# Antibody mutants against a Lentimonas protein

A tryptophan on one strand of the target stood out in a binding site otherwise rich in acidic, small polar and aliphatic residues. The target was an unannotated protein, possibly a single domain, from an unclassified Lentimonas, and the binder was an antibody Fv. All structures and binding outcomes described here came from computation, and none was measured.

Target sequence: MISRGDMERRIDLSAAMTASLSFDWKAASLEGSDVFYVEIDDDGGGSNLQTIDAADINSAWARETIDLSGFAFGADMKIRFNGEMSGNGDFVYLDNIVIE

Starting Fv: VH: QVQLQQSGPELVRPGASVKMSCKASGYTLTDNVMHWVKQRPGQALEWIGMINPENGETTLNQKFRGKATLNVDKSSNTAYMQLSSLTSEDSAVYYCARNIPGRSYWGQGTTLTVSS VL: DIQMTQSPASLSASVGETVTITCRASENIRNVLTWYQQKQGKSPQLLVYNAFNLREGVPSRFSGSGSGTQFSLKINSLQPEDFGGYFCQHKHSGKFTFGGGTKLEVK

Co-folded model of the target and the binder:
């Protein structure tokens, strides 16, 4: 599988009781089977937190906040932004990514 | 405040065409795709299709190819759906909907009655 | 094509009871599942997205759960305003697919 915009950030949530992920996003020119995932990997497997595809084309910035408190928190958690797009200029744009 | 205001009820004869509208307020129509959904009385929702109002590109459910035509008028911030060759199977409430993950905004629905 | 099978089709319950509504997908849908409430004669209102995320302003007595192919909406301590229709929705490749719906009626 070839991913575009695939990036990952390791975070230590072992001392947290609650956490949330927030980010600004917009999507341009998604088509066909183009898809973008936001995932959390909490030790042994990823879970999908958000999916953006052609049904969600949005040229204005929107803010997403996702409660992470249902996951088992550990020292080696990963937040992954994973794009499965094949076209030029078909991207989800991200800004102001915050984990708190 | 985002609102989608749909046109009023329609009573039409079989074989005719109808055009219904969905006027957006509280946002610019071209910012977001517009979806259309059919619901017959007491039945599940059916997805008709979507239009990207920026460029006019449409994606239709195969069931509605040749039945539904989607358009936008950027200057009036209004989306349109035309249904052709109407039969009693087309009698339903039709919704327009704006979809952003975690947020959806639906019009109040347009009731279409096809009666001979 | 992915099919969404929702159960039960109808359900009678009293104020204060806890109820659970389920949707099963014909294949793994990666938590891409949304729950809506639809009162009779009204447009749908989003309750839960991504299987487990409660939309802002939705009461905490609503919760979503499940993964893979089986998903549930739970309503704790039913209130009079909770009676009505409920349905799930999946999206894939720009297309929406809806469950058959559940009519929740007061006993």
């Amino acid at each position: 599988m070839i991913s575009r915009g695939d990036m990952e950030r390791r975070i230590d949530l072992s001392a947290a009781m609650t956490a949330s992920l927030s980010f600004d996003w917009k999507a341009a020119s998604l088509e066909g089977s183009d898809v973008f995932y936001v995932e959390i990997d909490d030790d042994g497997g990823g879970s999908n937190l958000q999916t953006i595809d052609a049904a969600d084309i949005n040229s204005a910035w929107a803010r997403e906040t996702i409660d992470l408190s249902g996951f088992a928190f550990g020292a080696d958690m990963k937040i992954r932004f994973n794009g499965e797009m094949s076209g030029n200029g078909d991207f989800v744009y991200l800004d102001n990514i915050v984990i708190e | 405040q985002v609102q989608l205001q749909q046109s009023g009820p329609e009573l039409v004869r079989p074989g005719a065409s109808v055009k219904m509208s969905c006027k957006a307020s509280g946002y610019t129509l071209t910012d977001n795709v517009m979806h259309w959904v059919k619901q017959r009385p007491g039945q599940a929702l059916e997805w008709i299709g979507m239009i990207n109002p920026e460029n006019g590109e449409t994606t239709l459910n195969q069931k509605f190819r040749g039945k539904a035509t989607l358009n936008v008028d950027k200057s009036s911030n209004t989306a349109y759906m035309q249904l052709s060759s109407l039969t009693s199977e087309d009698s339903a409430v039709y919704y327009c909907a704006r979809n952003i993950p975690g947020r959806s905004y639906w019009g109040q629905g347009t009731t279409l009655t096809v009666s001979s | 094509d992915i099919q969404m099978t929702q159960s039960p089709a109808s359900l009678s319950a009293s104020v204060g009871e806890t109820v659970t509504i389920t949707c099963r997908a014909s294949e793994n849908i990666r938590n891409v599942l949304t729950w809506y409430q639809q009162k009779q004669g009204k447009s749908p209102q989003l309750l839960v997205y991504n299987a487990f995320n409660l939309r802002e302003g939705v009461p905490s007595r609503f919760s979503g759960s499940g993964s893979g192919t089986q998903f549930s909406l739970k309503i704790n301590s039913l209130q009079p305003e909770d009676f009505g229709g409920y349905f799930c929705q999946h999206k894939h490749s720009g297309k929406f697919t809806f469950g058959g719906g559940t009519k929740l009626e007061v006993k």

Residues were numbered sequentially along each chain, without an antibody numbering scheme. Each mutant was made from, and compared with, the best design so far.

## The CDR-L1, CDR-H1 and CDR-L3 contacts

Light-chain Arg30Tyr replaced an arginine that lay against target Tyr37, formed a salt bridge with Glu39 and hydrogen-bonded through its backbone to Asn48. The mutant ranked far lower and was discarded. No reliable binding pose emerged, so its contacts could not be read. A rigid, neutral ring may have been a poor substitute for a flexible, positive side chain beside this acidic patch.

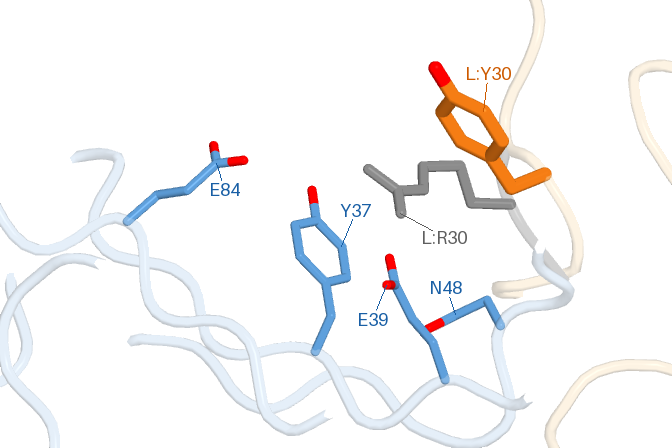
Light-chain Arg30Tyr near target Tyr37, Glu39, Asn48 and Glu84, with the old side chain gray, the new one orange and target residues blue. Each close-up shows one of several predicted models, with close polar atoms joined by dashes; the text goes by what most predictions agree on, which may be fewer bonds.

Heavy-chain Thr30Ser was paired with light-chain His92Tyr. The threonine's backbone had hydrogen-bonded to target Ser59, while the histidine only grazed target Asp53. Together they were predicted to improve binding, and both were carried forward. The new serine and tyrosine made only marginal contact with those same partners, although heavy-chain Asp31 gained a hydrogen bond to Ser59. The contacts offered little explanation, and neither mutation could be credited alone.

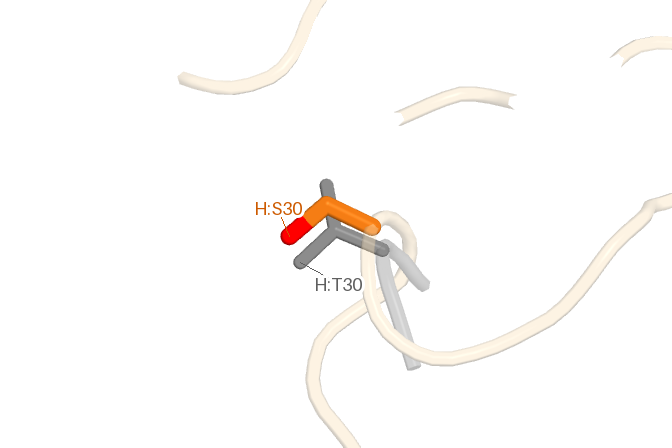
Heavy-chain Thr30Ser, with no target residue near enough to be drawn.

## CDR-H3 at target Asp56 and Trp25

Heavy-chain Asn99His altered a residue that hydrogen-bonded to target Asp56. Predicted affinity was essentially unchanged, and asparagine stayed. Histidine made the same bond, suggesting that either hydrogen-bond donor could serve the carboxylate.

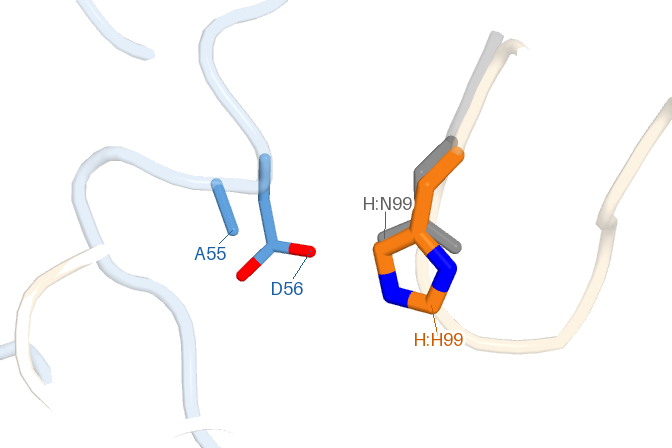
Heavy-chain Asn99His beside target Ala55 and Asp56.

Heavy-chain Pro101Leu changed a proline that rested against target Trp25, Gln50 and Asp56. This mutant outperformed its parent in silico and became the best design so far. Leucine kept those contacts, reached Ile52 and Glu64, and hydrogen-bonded through its backbone to Asp56. Its longer hydrophobic side chain probably filled the space beside the tryptophan better, and it supplied the backbone NH that proline lacks.

Neighboring heavy-chain contacts shifted too. Arg103 gained a salt bridge with target Glu64, Asn99 bonded to the Ala55 backbone, and the Ser30 backbone bonded to Ser59, while Asp31 and Asn32 lost hydrogen bonds.

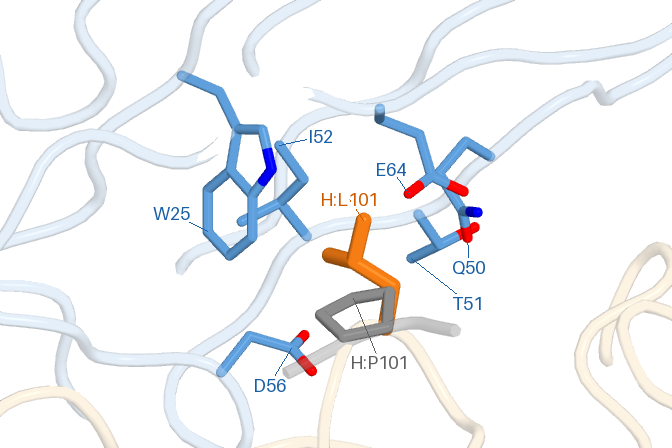
Heavy-chain Pro101Leu among target Trp25, Gln50, Ile52, Asp56 and Glu64.

## The target loop around Ile57

Heavy-chain Val33His and Asn52Ile were introduced together. The valine had packed against target Ile57 and shared a backbone-to-backbone hydrogen bond with it, whereas the asparagine only brushed Ile57. Predicted affinity fell sharply, and neither mutation was kept. His33 bonded to the backbones of target Ala55 and Ile57, but Ile52 found no stable partner. Heavy-chain His35 lost its hold on Ala55, and Asp31 lost its backbone pairing with Ser59. The larger residue at position 33 may have displaced CDR-H1, though the two mutations' effects could not be separated.

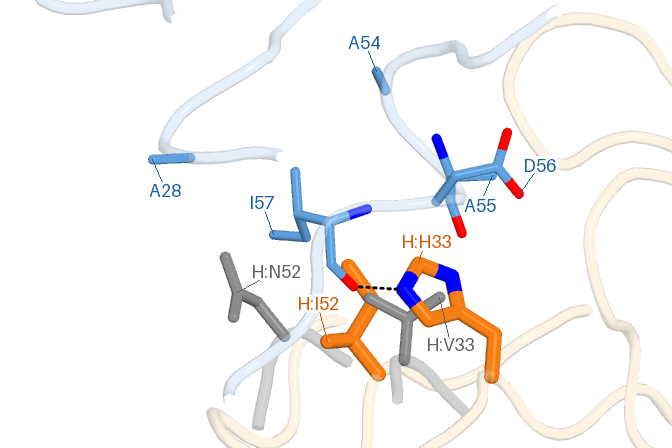
Heavy-chain Val33His and Asn52Ile near target Ala54, Ala55, Asp56 and Ile57.

## The surface beside Trp25

Heavy-chain Leu101Phe put an aromatic ring in place of the leucine contacting target Trp25, Gln50, Ile52, Asp56 and Glu64. It was predicted to impair binding severely, so leucine remained. Phenylalanine reached target Phe23 and retained the backbone bond to Asp56, but no longer packed against that aspartate. The contacts hardly accounted for so large a drop, although the broad, flat ring may have fitted less well than a branched chain.

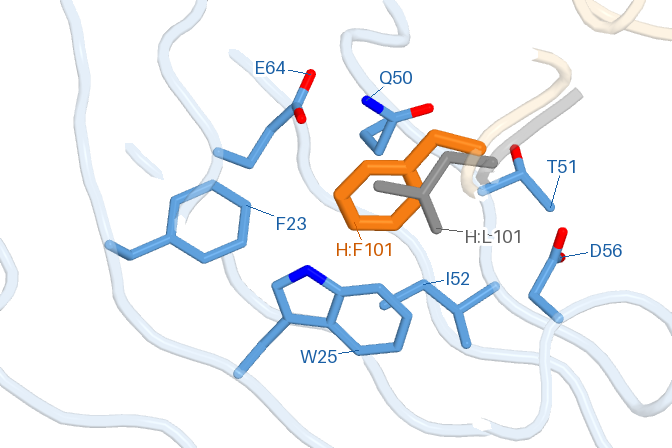
Heavy-chain Leu101Phe with target Phe23, Trp25, Gln50, Ile52, Asp56 and Glu64.

## The light chain along the target's strands

Light-chain Asn53Tyr changed a CDR-L2 residue that had no persistent contact with the target. The mutant ranked higher and became the best design so far. Tyrosine lay against target Asp67 and hydrogen-bonded to its backbone. Its length apparently let it bridge a gap that asparagine could not.

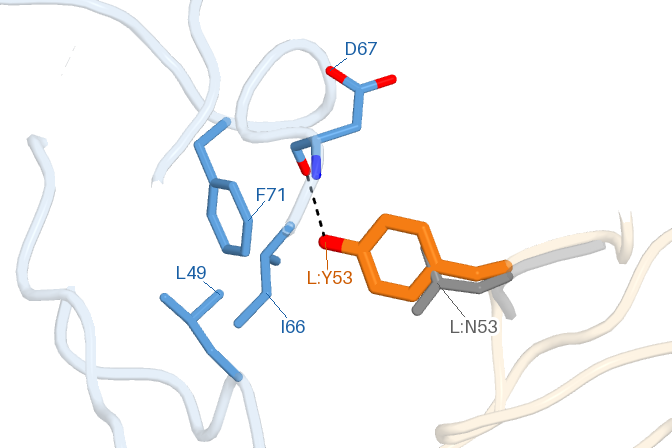
Light-chain Asn53Tyr near target Leu49, Ile66, Asp67 and Phe71.

Light-chain Val32Ser replaced a valine packed against target Thr51. The two designs ranked about equally, and valine was retained. Serine scarcely reached Thr51, while light-chain Asn31 gained a hydrogen bond to the target Leu49 backbone. Either the packing mattered little or the new bond offset its loss.

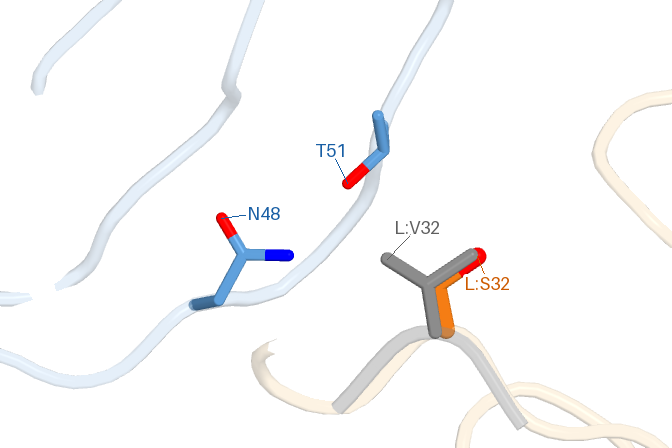
Light-chain Val32Ser near target Asn48 and Thr51.

Light-chain Arg30Lys revisited the arginine, which by then packed against target Tyr37 and Asn48, hydrogen-bonded to Asn48 and paired with Glu39. Predicted affinity held steady, and the mutation was not adopted. Lysine preserved the packing without either polar interaction, and light-chain Asn31 again bonded to the Leu49 backbone. The salt bridge therefore seemed dispensable. Given the tyrosine result, a long, flexible, positive side chain was probably what suited this position.

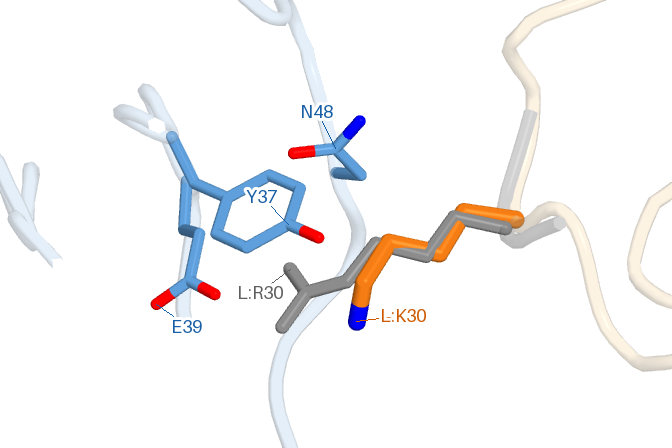
Light-chain Arg30Lys beside target Tyr37, Glu39 and Asn48.

## The heavy chain at target Ser59 and Ile57

Heavy-chain Glu54Phe altered a CDR-H2 residue resting against target Ser59. It was predicted neither to improve nor to impair binding, and glutamate stayed. Phenylalanine made the same contact, which suggested a position with little preference for charge or aromatic character.

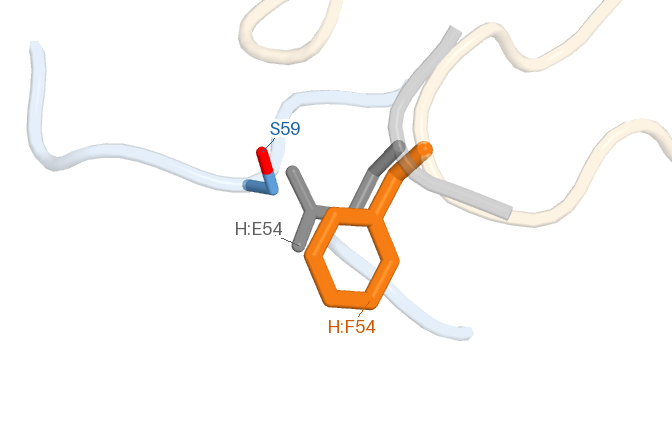
Heavy-chain Glu54Phe next to target Ser59.

Heavy-chain Val33Tyr changed only the valine that packed against target Ile57 and paired with its backbone. The mutant underperformed in silico and was set aside. Tyrosine touched Ala55 and Ile57, but the backbone pairing disappeared. Heavy-chain Ser30 and Asp31 also lost their backbone bonds to target Ser59, and Asp31 left Ala60. The extra bulk probably held CDR-H1 away from the target loop.

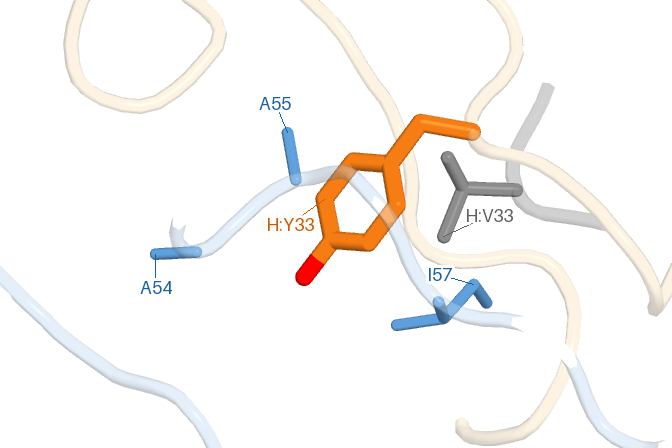
Heavy-chain Val33Tyr near target Ala54, Ala55 and Ile57.

## The CDR-H3 and CDR-L2 contacts

Heavy-chain Leu101Val was combined with light-chain Tyr53Gly. The leucine had occupied the surface around target Trp25 and Ile52, and the tyrosine had engaged target Asp67. The pair ranked far lower and was dropped. Valine kept Trp25, Gln50 and the backbone bond to Asp56 but fell short of Ile52 and Glu64, while glycine made no lasting contact. Both losses plausibly contributed, in unknown proportion.

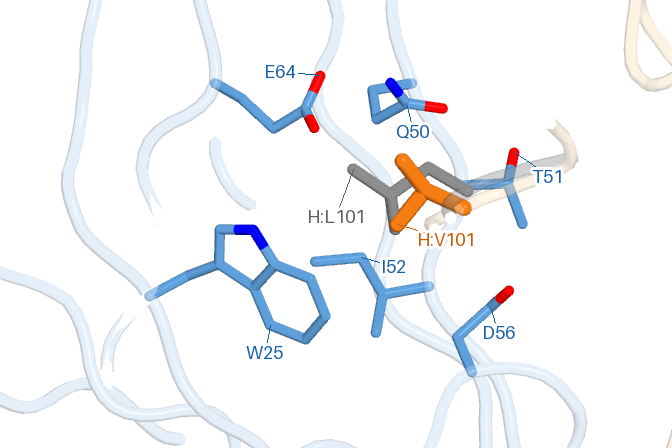
Heavy-chain Leu101Val among target Trp25, Gln50, Ile52, Asp56 and Glu64.

Heavy-chain Leu101Pro restored the starting residue, removing the leucine that spanned target Trp25, Gln50, Ile52, Asp56 and Glu64. Predicted affinity fell steeply, and leucine was kept. Proline lost Ile52, Glu64 and the backbone bond to Asp56, and heavy-chain Asn99 lost its bond to the target Ala55 backbone. This reversal supported the inference that both leucine's reach and its backbone NH mattered.

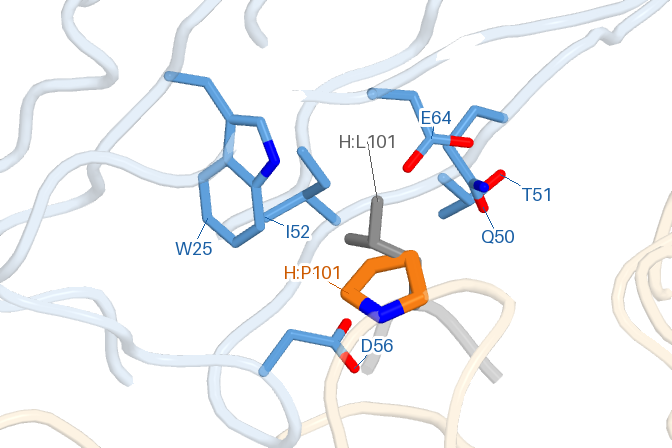
Heavy-chain Leu101Pro with target Trp25, Gln50, Ile52, Asp56 and Glu64.

## Contacts at target Asn48, Ile57 and Asp53

Light-chain Asn31Met replaced an asparagine that lay against target Asn48 and hydrogen-bonded to both its side chain and its backbone. The mutation was predicted to impair binding and was not retained. Methionine kept only the packing, so the amide's hydrogen bonds were the likely loss.

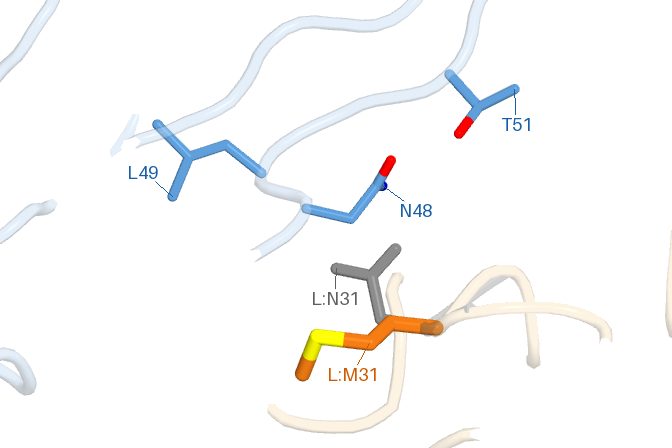
Light-chain Asn31Met near target Asn48, Leu49 and Thr51.

Heavy-chain Val33Leu was tested with light-chain Tyr92Val. The original valine had packed and paired with target Ile57, while the tyrosine only skimmed target Asp53. The mutant ranked lower, leaving the best design so far in place. Leu33 contacted Ala55 instead of Ile57, heavy-chain His35 lost Ala55, and Asp31 lost Ala60. Val92 remained marginal. Crowding at position 33 would fit the histidine and tyrosine results, though a contribution from position 92 could not be excluded.

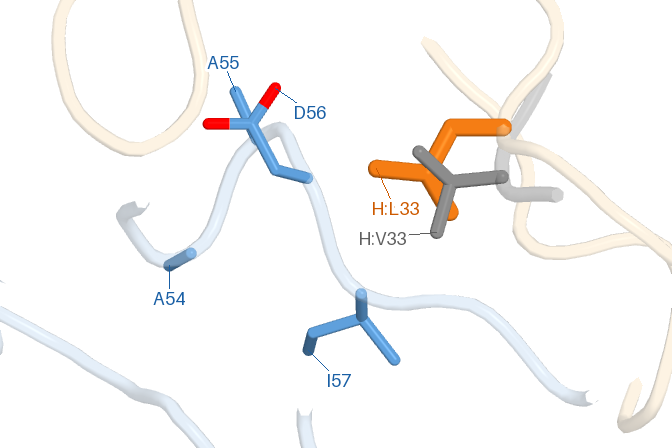
Heavy-chain Val33Leu near target Ala54, Ala55, Asp56 and Ile57.

## The resulting complex

The best design overall carried heavy-chain Thr30Ser and Pro101Leu with light-chain Asn53Tyr and His92Tyr. It ranked far higher than the starting Fv, and its interface was modelled with confidence.

Final Fv: VH: QVQLQQSGPELVRPGASVKMSCKASGYTLSDNVMHWVKQRPGQALEWIGMINPENGETTLNQKFRGKATLNVDKSSNTAYMQLSSLTSEDSAVYYCARNILGRSYWGQGTTLTVSS VL: DIQMTQSPASLSASVGETVTITCRASENIRNVLTWYQQKQGKSPQLLVYNAFYLREGVPSRFSGSGSGTQFSLKINSLQPEDFGGYFCQHKYSGKFTFGGGTKLEVK

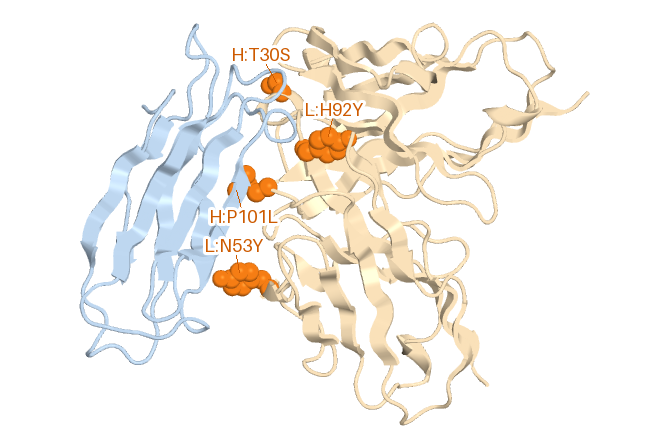
The whole final complex, with the target pale blue, the binder pale orange and side chains that differ from the start as orange spheres.

## What the target wanted from a binder

The predictions favored leucine at heavy-chain 101, filling the surface by target Trp25 and Ile52 while its backbone bonded to Asp56. They also favored a compact valine at heavy-chain 33 against target Ile57, tyrosine at light-chain 53 reaching Asp67, and a hydrogen-bonding asparagine at light-chain 31 facing Asn48.

Light-chain 30 accepted arginine or lysine, and heavy-chain 99 accepted asparagine or histidine. Light-chain 32 and heavy-chain 54 tolerated the substitutions tried. Light-chain Lys91 and heavy-chain Arg103 paired with target carboxylates, and heavy-chain His35 held target Ala55, but none of these was mutated.

The predictions argued against proline or phenylalanine at heavy-chain 101, tyrosine at light-chain 30, methionine at light-chain 31, and added bulk at heavy-chain 33. Overall, they favored side chains sized to fit without disturbing the backbone hydrogen bonds along the target loop from Ala55 to Ser59.